The target is immunity protein 53 of a polymorphic toxin system from Bacteroidota, or possibly one domain of it: MKIFISPLAKPDWAVDKDVFIEALRTNWKEVIINKIEDESRKYSFTWSITQNDKDVLEGKLDKDGSTFVLESEDYLLLYKCSLYCREFMPSTAHIIFYDENYSFNLELNDKLSKKDFIDVL

The starting binder is a nanobody of 116 residues: QVQLQESGGGLVQAGGSLRLSCAASGNTISTYAVGWYRQAPGKEREFVAGILGSSTYYADSVKGRFTISRDNAKNTVYLQMNSLKPEDTAVYYCAAVLLLEGLEYWGQGTQVTVSS

A model of the two together, with the target as the first chain:
């Protein structure tokens, strides 16, 4: 499952890339981070969470620092990582998660239950 | 690309109602995430309401008072504003967003003034 996490329109704020990357290393035992040096590319960095030498989640942050993209077949991990990403966005921001086809979209906040998140996927 | 034209702003007494319209041309509005935003003098622009597919979203400050809707036949998004307060005084902007592309199109804004 691939999901997108963003405000509805470009905000006046941006996720601090360096703070987010450092926190990834602290909170995820097996994480691989790849910085994208080409400023013409859509994403500024990617990360992968591995288990038993296999990638179980891939994440990306767009170059503007407002849109996360997460991809995983582990829906519980997708939920945990979504809430983790949300913590680096202002609490007053209106943030949604959605798929490529807009077959679902829902607000992402600290009150979103695991059941409500997984049930829309 | 899409062009947006807001209308329906004006002066209204507290407790009154207004209906804002965001008419789209050049593309089908239902393809976009559409939102209403407002900016009062000396303040940052803030989210008011949004519509994407069948889902609607509201800022806490307007829940229960404002309703966003879309009429696909008229290619128009509406903001029905009820029980207006002086704090609702702002320029209201409509924005249409292709979230996957990161492309945004903004209207010119329409002034709403709520007198006490």
């Amino acid at each position: 499952m691939k999901i997108f996490i963003s405000p509805l329109a470009k905000p006046d704020w941006a996720v601090d890339k360096d703070v987010f990357i450092e926190a990834l290393r602290t909170n995820w035992k097996e994480v691989i981070i790849n910085k994208i040096e080409d400023e013409s590319r859509k994403y500024s960095f990617t990360w992968s969470i591995t288990q038993n030498d296999k990638d179980v989640l891939e994440g990306k942050l767009d170059k503007d620092g407002s849109t996360f993209v997460l991809e995983s077949e582990d829906y519980l991990l997708l939920y945990k990582c979504s809430l983790y990403c949300r913590e680096f966005m202002p609490s007053t921001a209106h943030i949604i998660f959605y798929d490529e086809n807009y077959s679902f979209n829902l607000e992402l906040n600290d009150k979103l239950s695991k059941k409500d998140f997984i049930d829309v996927l | 690309q899409v062009q947006l034209q807001e209308s329906g702003g004006g002066l209204v007494q507290a407790g009154g109602s207004l209906r804002l319209s965001c008419a789209a041309s050049g593309n089908t509005i239902s393809t976009y995430a559409v939102g209403w935003y407002r900016q009062a003098p000396g303040k940052e622009r803030e989210f008011v309401a949004g519509i994407l597919g069948s889902s609607t979203y509201y800022a806490d400050s307007v829940k229960g008072r404002f309703t966003i809707s879309r009429d696909n036949a008229k290619n128009t998004v509406y903001l029905q504003m009820n029980s207006l307060k002086p704090e609702d005084t702002a320029v209201y902007y409509c924005a249409a967003v292709l979230l996957l592309e990161g492309l945004e199109y903004w209207g010119q804004g329409t002034q709403v003034t709520v007198s006490s």

The site spans target strand residues Phe4, Ile96, Tyr98 and Asn105 to Glu107, with loops that include Leu8 to Lys10, His94 and Asp99 to Tyr102. Numbering runs sequentially along each chain, not by an antibody scheme. All structures and outcomes here are model predictions rather than experimental findings. Each trial mutates the binder's parent sequence, the best design so far, and is compared with it.

## Trial 1: position 97

What follows from p.Val97Phe, where the CDR3 valine rests against target Ala9? Predicted affinity decreases, so the parent sequence stays. Phenylalanine reaches both Leu8 and Ala9 of the target, but its ring may be too bulky to sit comfortably beside that loop.

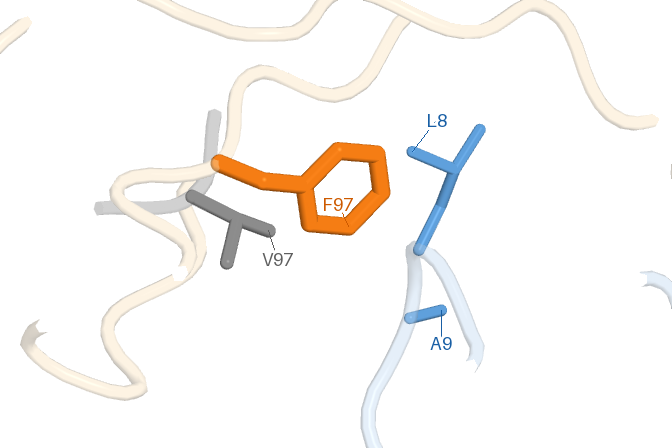
p.Val97Phe beside target Leu8 and Ala9, with the old side chain gray, the new one orange and target residues blue. The close-ups each come from a single predicted structure, whose polar contacts are dashed; the text follows the consensus of the predictions, so the two can differ.

## Trial 2: positions 57 and 99

How does p.Tyr57Ile + p.Leu99Tyr fare? In CDR2, Tyr57 lies against target His94, Ile96 and Asn105 to Glu107, hydrogen bonding to Asn105 and Leu106. In CDR3, Leu99 contacts target Leu8, Tyr98 and Tyr102, with a backbone hydrogen bond to the last.

Predicted affinity decreases sharply, and no reliable binding pose emerges. Isoleucine lacks tyrosine's ring and hydroxyl, while tyrosine may crowd position 99. Either could be responsible.

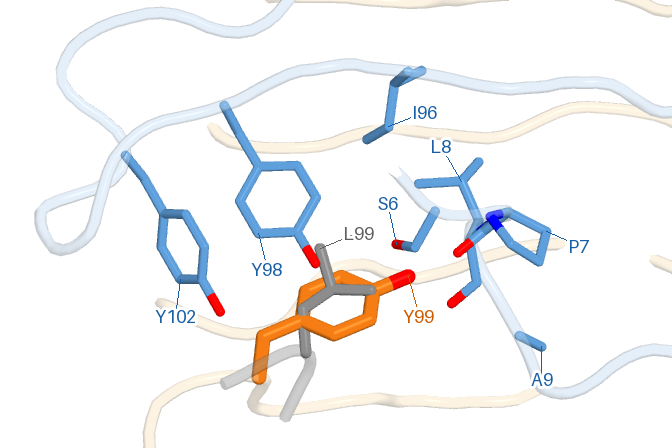
p.Leu99Tyr, overlaid on the parent's pose, near target Leu8, Tyr98 and Tyr102.

## Trial 3: positions 55 and 103

What does p.Ser55Arg + p.Leu103Thr do? Ser55 in CDR2 hydrogen bonds to the side chain and backbone of target Asn105, while Leu103 in CDR3 has no lasting target contact.

The pair decreases predicted affinity. Arg55 keeps the bond to the backbone and lies along target Asn105 and Leu106. Thr103 makes no steady contact, and binder Leu100 loses its backbone hydrogen bond to target Lys42. CDR3 may have shifted, but neither mutation can be singled out.

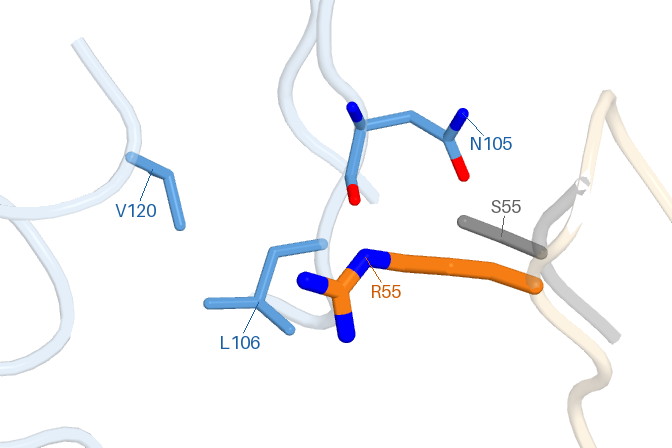
p.Ser55Arg with target Asn105, Leu106 and Val120.

## Trial 4: positions 55 and 57

Both residues replaced in p.Ser55Thr + p.Tyr57Leu hydrogen bond to target Asn105, and the tyrosine also covers His94 and Ile96. How does the design respond?

There is a large decrease in predicted affinity, with no dependable placement of the binder. Threonine retains a hydroxyl, whereas leucine has none, so losing the tyrosine seems the likelier cause.

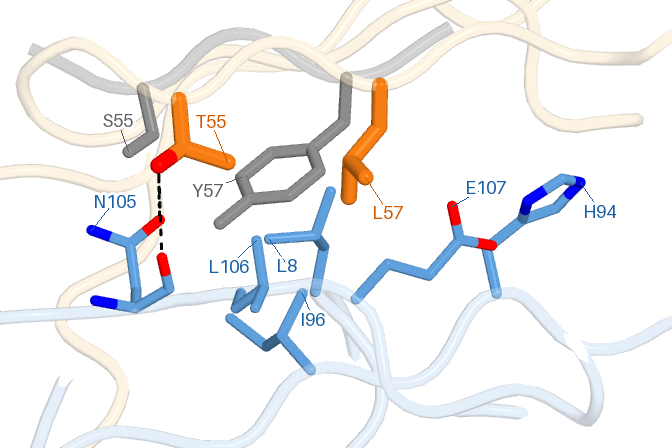
p.Ser55Thr + p.Tyr57Leu near target His94, Ile96 and Asn105 to Glu107.

## Trial 5: positions 55 and 97

What happens with p.Ser55Ala + p.Val97Thr, given that Ser55 bonds to target Asn105 and Val97 sits against target Ala9?

Predicted affinity increases, and this variant becomes the parent sequence. Ala55 only grazes Asn105, while Thr97 hydrogen bonds to the backbone of target Leu8. Binder Tyr37 loses its bond to target Ala9, and binder Leu52 and Tyr57 lose packing against target Tyr102 and Asn105, respectively. Threonine adds a hydroxyl at about valine's size, which plausibly suits the loop backbone, although the two mutations are not separated.

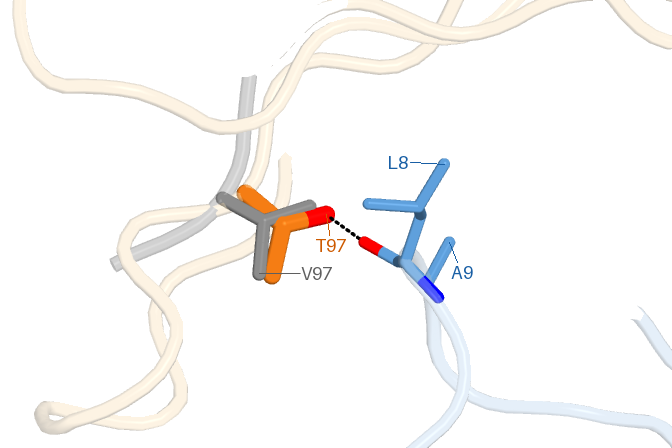
p.Val97Thr beside target Leu8 and Ala9.

## Trial 6: position 59

Ala59 in CDR2 has no steady contact with the target, so what is the effect of p.Ala59Asn? Affinity is predicted to decrease, and the mutation is dropped. Asparagine forms no lasting contact either, leaving the result unexplained.

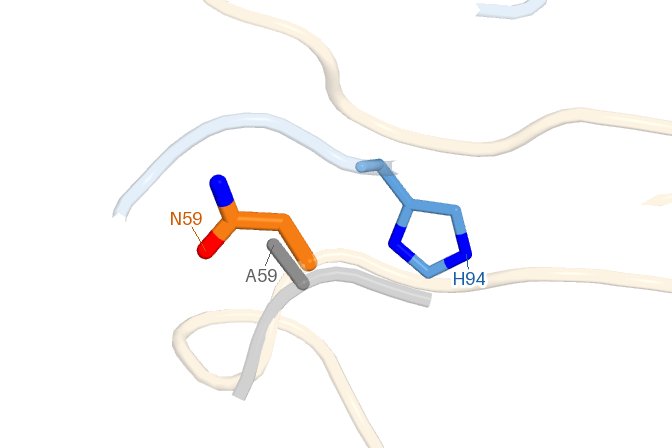
p.Ala59Asn shown with target His94.

## Trial 7: positions 98 and 104

How does CDR3 respond to p.Leu98Pro + p.Glu104Ile? Leu98 brushes target Tyr102, and Glu104 lies against target Ala9 and Lys10, hydrogen bonding to the lysine's backbone.

Predicted affinity decreases steeply, and the binder's position becomes uncertain. Isoleucine cannot make a side-chain hydrogen bond, and proline restricts the backbone, which could reshape the loop.

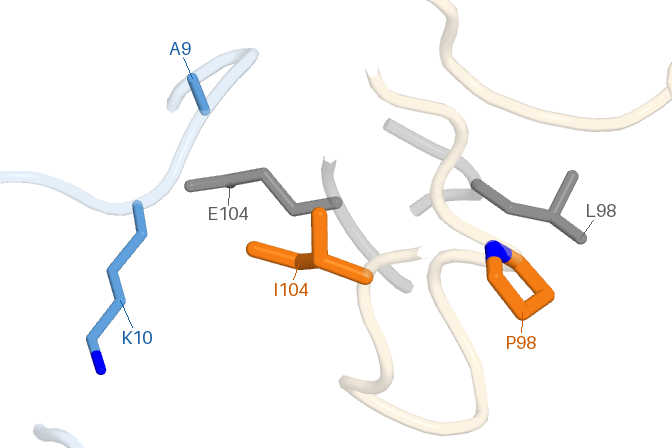
p.Leu98Pro + p.Glu104Ile near target Ala9 and Lys10.

## Trial 8: positions 57 and 100

What comes of p.Tyr57Gln + p.Leu100Asn? Tyr57 still bonds to target Asn105 and Leu106. Leu100 in CDR3 nestles against target Phe4, Glu100 and Tyr102, and its backbone now bonds to Tyr102.

The result is a large decrease in predicted affinity, without a credible pose. Amides can hydrogen bond, but they probably substitute poorly for the nonpolar surfaces of tyrosine and leucine.

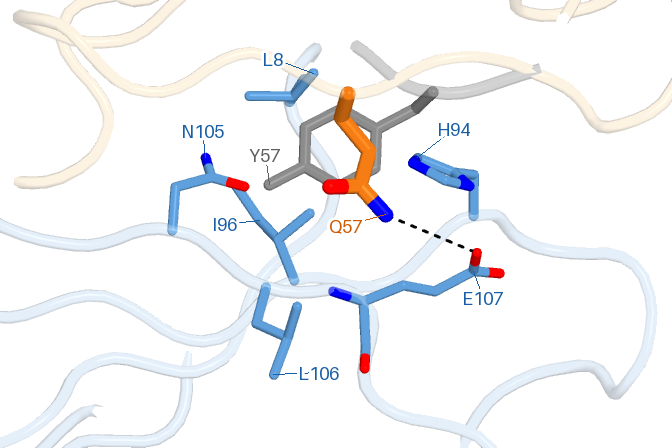
p.Tyr57Gln near target His94, Ile96 and Asn105 to Glu107.

## Trial 9: positions 58 and 99

In p.Tyr58Asn + p.Leu99Trp, the CDR2 tyrosine only skims target His94, while the leucine rests on target Leu8 and Tyr98. Which way does the prediction move?

Predicted affinity decreases greatly, and no convincing complex forms. Tryptophan may be too large for the leucine's space, though Tyr58 could also be supporting the binder's own structure.

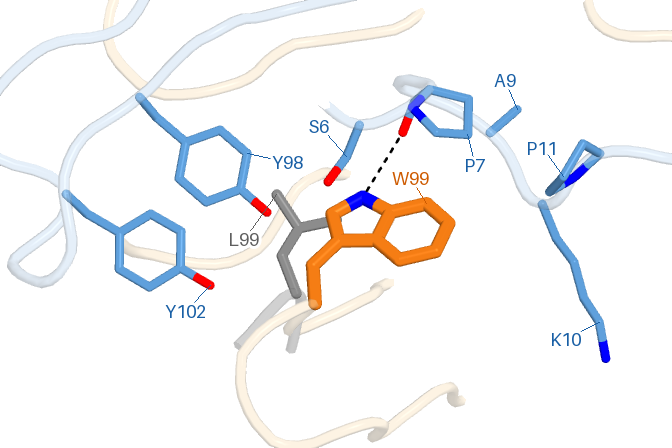
p.Leu99Trp among target Pro7, Ala9, Tyr98 and Tyr102.

## Trial 10: positions 50 and 100

What does p.Gly50Asp + p.Leu100Ile bring? Gly50 in CDR2 lightly touches target Leu8, and Leu100 contacts target Phe4, Glu100 and Tyr102.

A steep decrease in predicted affinity follows, with the pose unresolved. Aspartate may force a charge against nonpolar Leu8. Isoleucine branches nearer the backbone than leucine does and may also fit differently.

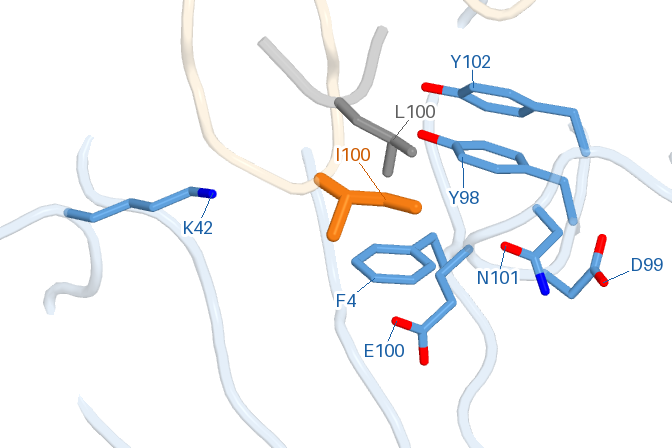
p.Leu100Ile near target Phe4, Tyr98, Glu100 and Tyr102.

## Trial 11: positions 59 and 97

Ala59 makes no steady target contact, and Thr97 bonds to the backbone of target Leu8. How does p.Ala59Ser + p.Thr97Met compare?

Predicted affinity decreases by a wide margin. Ser59 grazes target His94, and Met97 lies against target Leu8 and Ala9 without the hydrogen bond. Binder Tyr37 and Leu52 regain their earlier contacts, but binder Glu104 loses packing on Ala9, and the backbone bond of binder Leu100 switches from target Tyr102 to Lys42. As with phenylalanine, extra bulk at position 97 may be the problem, although Ser59 could contribute.

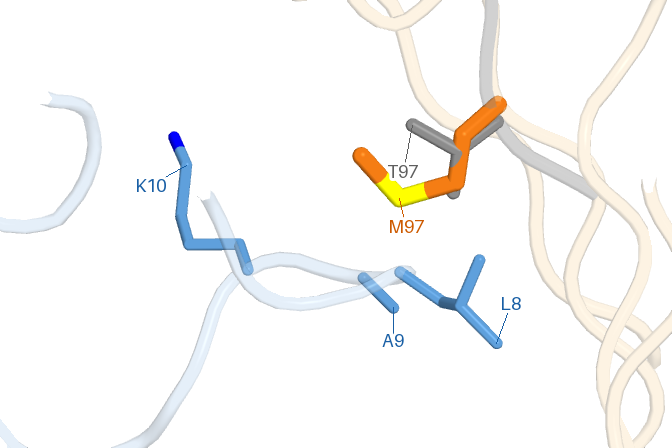
p.Thr97Met beside target Leu8, Ala9 and Lys10.

## Trial 12: positions 57 and 98

What is the effect of p.Tyr57Ser + p.Leu98Ile? Tyr57 covers target Ile96, Leu106 and Glu107 and bonds to Asn105 and Leu106, whereas Leu98 hardly meets target Tyr102.

The predicted decrease in affinity is large, and no trustworthy pose is found. Serine has a hydroxyl but lacks tyrosine's reach and flat surface. This suggests the whole side chain matters, though Ile98 is not cleared.

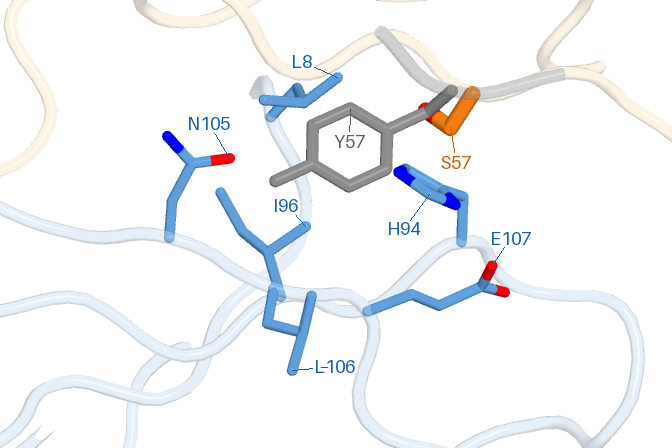
p.Tyr57Ser near target His94, Ile96 and Asn105 to Glu107.

## Trial 13: position 55

What does p.Ala55Arg do, where the alanine makes only glancing contact with target Asn105?

Predicted affinity increases, giving a new parent sequence. Arg55 hydrogen bonds to the backbone of Asn105 and lies along target Asn105 and Leu106, while binder Leu100 gains contact with target Tyr98. Arginine's long stem and polar tip appear to suit this strand. It makes the same contacts in trial 3, so that decrease may reflect p.Leu103Thr, the comparison with serine rather than alanine, or the different residue at position 97.

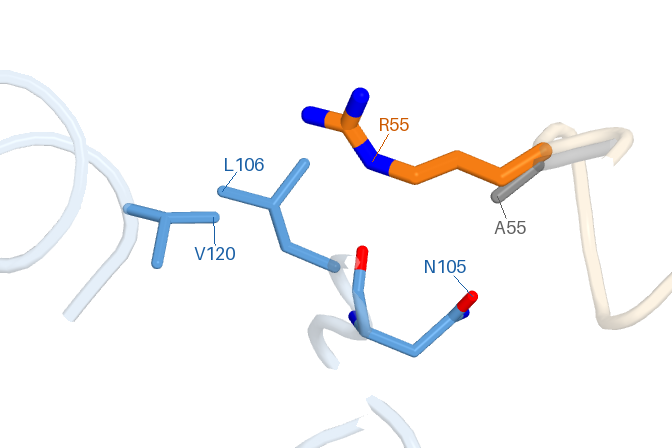
p.Ala55Arg with target Asn105, Leu106 and Val120.

## Trial 14: positions 58 and 99

How does p.Tyr58Arg + p.Leu99Val turn out, with Tyr58 just brushing target His94 and Leu99 set against target Leu8 and Tyr98?

Predicted affinity decreases sharply, and the binder finds no well-defined position. Valine may be too short where the aromatic residues seemed too large. However, two of the three variants at position 99 also remove Tyr58, which could matter in its own right.

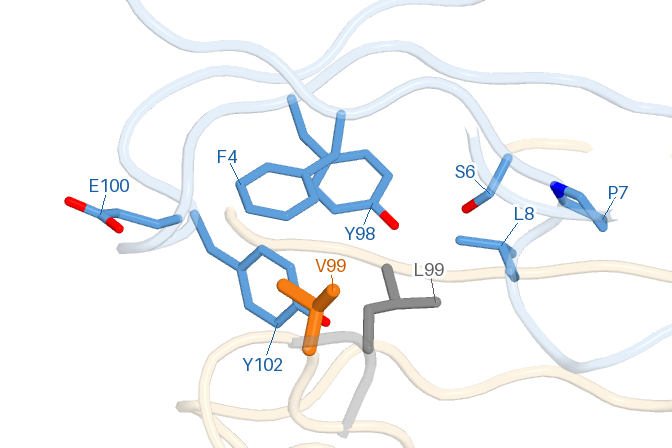
p.Leu99Val near target Leu8, Tyr98 and Tyr102.

## Trial 15: positions 95 and 100

Ala95, at the base of CDR3, lightly touches target Ala9, while Leu100 meets target Phe4, Tyr98, Glu100 and Tyr102. What follows from p.Ala95Gln + p.Leu100Phe?

The pair greatly decreases predicted affinity and leaves no reliable pose. Both side chains grow, so crowding at either position is plausible, even though phenylalanine preserves the nonpolar character.

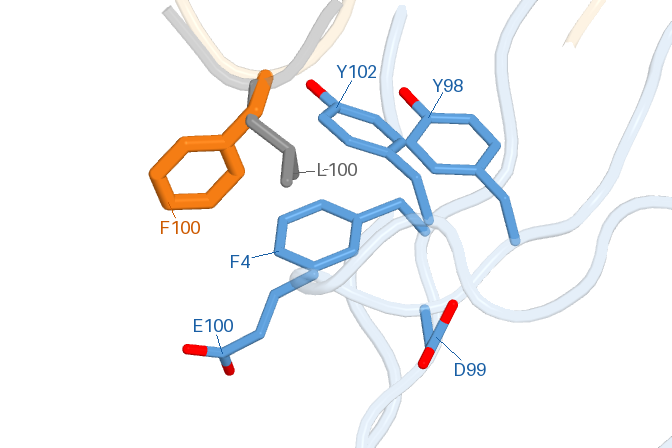
p.Leu100Phe near target Phe4, Tyr98, Glu100 and Tyr102.

## Trial 16: positions 28 and 53

Neither Thr28 in CDR1 nor Gly53 in CDR2 has a steady target contact. What does p.Thr28Ser + p.Gly53Arg change?

Affinity is predicted to increase, and both mutations are kept. Ser28 still makes no lasting contact. Arg53 lies against target Tyr102 and hydrogen bonds to its backbone, and binder Leu99 regains packing on that tyrosine. The arginine is the likelier source of the gain, though it is not tested alone.

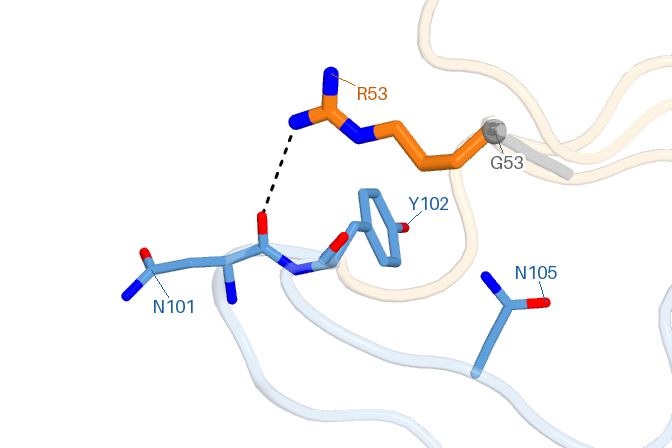
p.Gly53Arg beside target Asn101, Tyr102 and Asn105.

## The final design

The best design overall carries p.Thr28Ser + p.Gly53Arg + p.Ser55Arg + p.Val97Thr. Its interface is confidently modelled, and its predicted affinity is far higher than the starting binder's.

Final sequence: QVQLQESGGGLVQAGGSLRLSCAASGNSISTYAVGWYRQAPGKEREFVAGILRSRTYYADSVKGRFTISRDNAKNTVYLQMNSLKPEDTAVYYCAATLLLEGLEYWGQGTQVTVSS

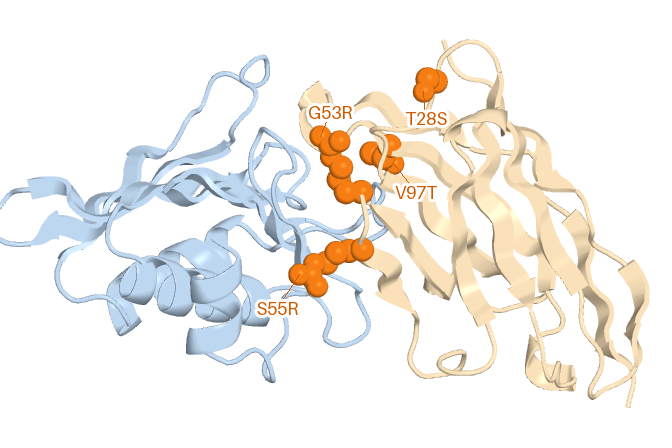
The whole final complex, with the target pale blue, the binder pale orange and side chains that differ from the start as orange spheres.

## What this target wants

The predictions favor a binder that pairs close nonpolar packing with hydrogen bonds to the target's backbone. Along target Asn105 to Glu107, they favor tyrosine at binder position 57 and arginine over alanine at 55. Around target Phe4, Leu8, Tyr98 and Tyr102, they favor leucines at binder positions 99 and 100, with Leu52 and Arg53 also meeting Tyr102. The target loop from Leu8 to Lys10 appears to suit a compact threonine at binder position 97, alongside Glu104 and framework residues Tyr37 and Phe47.

The predictions disfavor bulk at binder position 97, asparagine at 59, and every tested variant that replaces Tyr57, Leu99 or Leu100. Those three are only ever mutated alongside another residue, so their individual importance remains an inference. The modelled gains come from designs that keep them and add backbone hydrogen bonds nearby.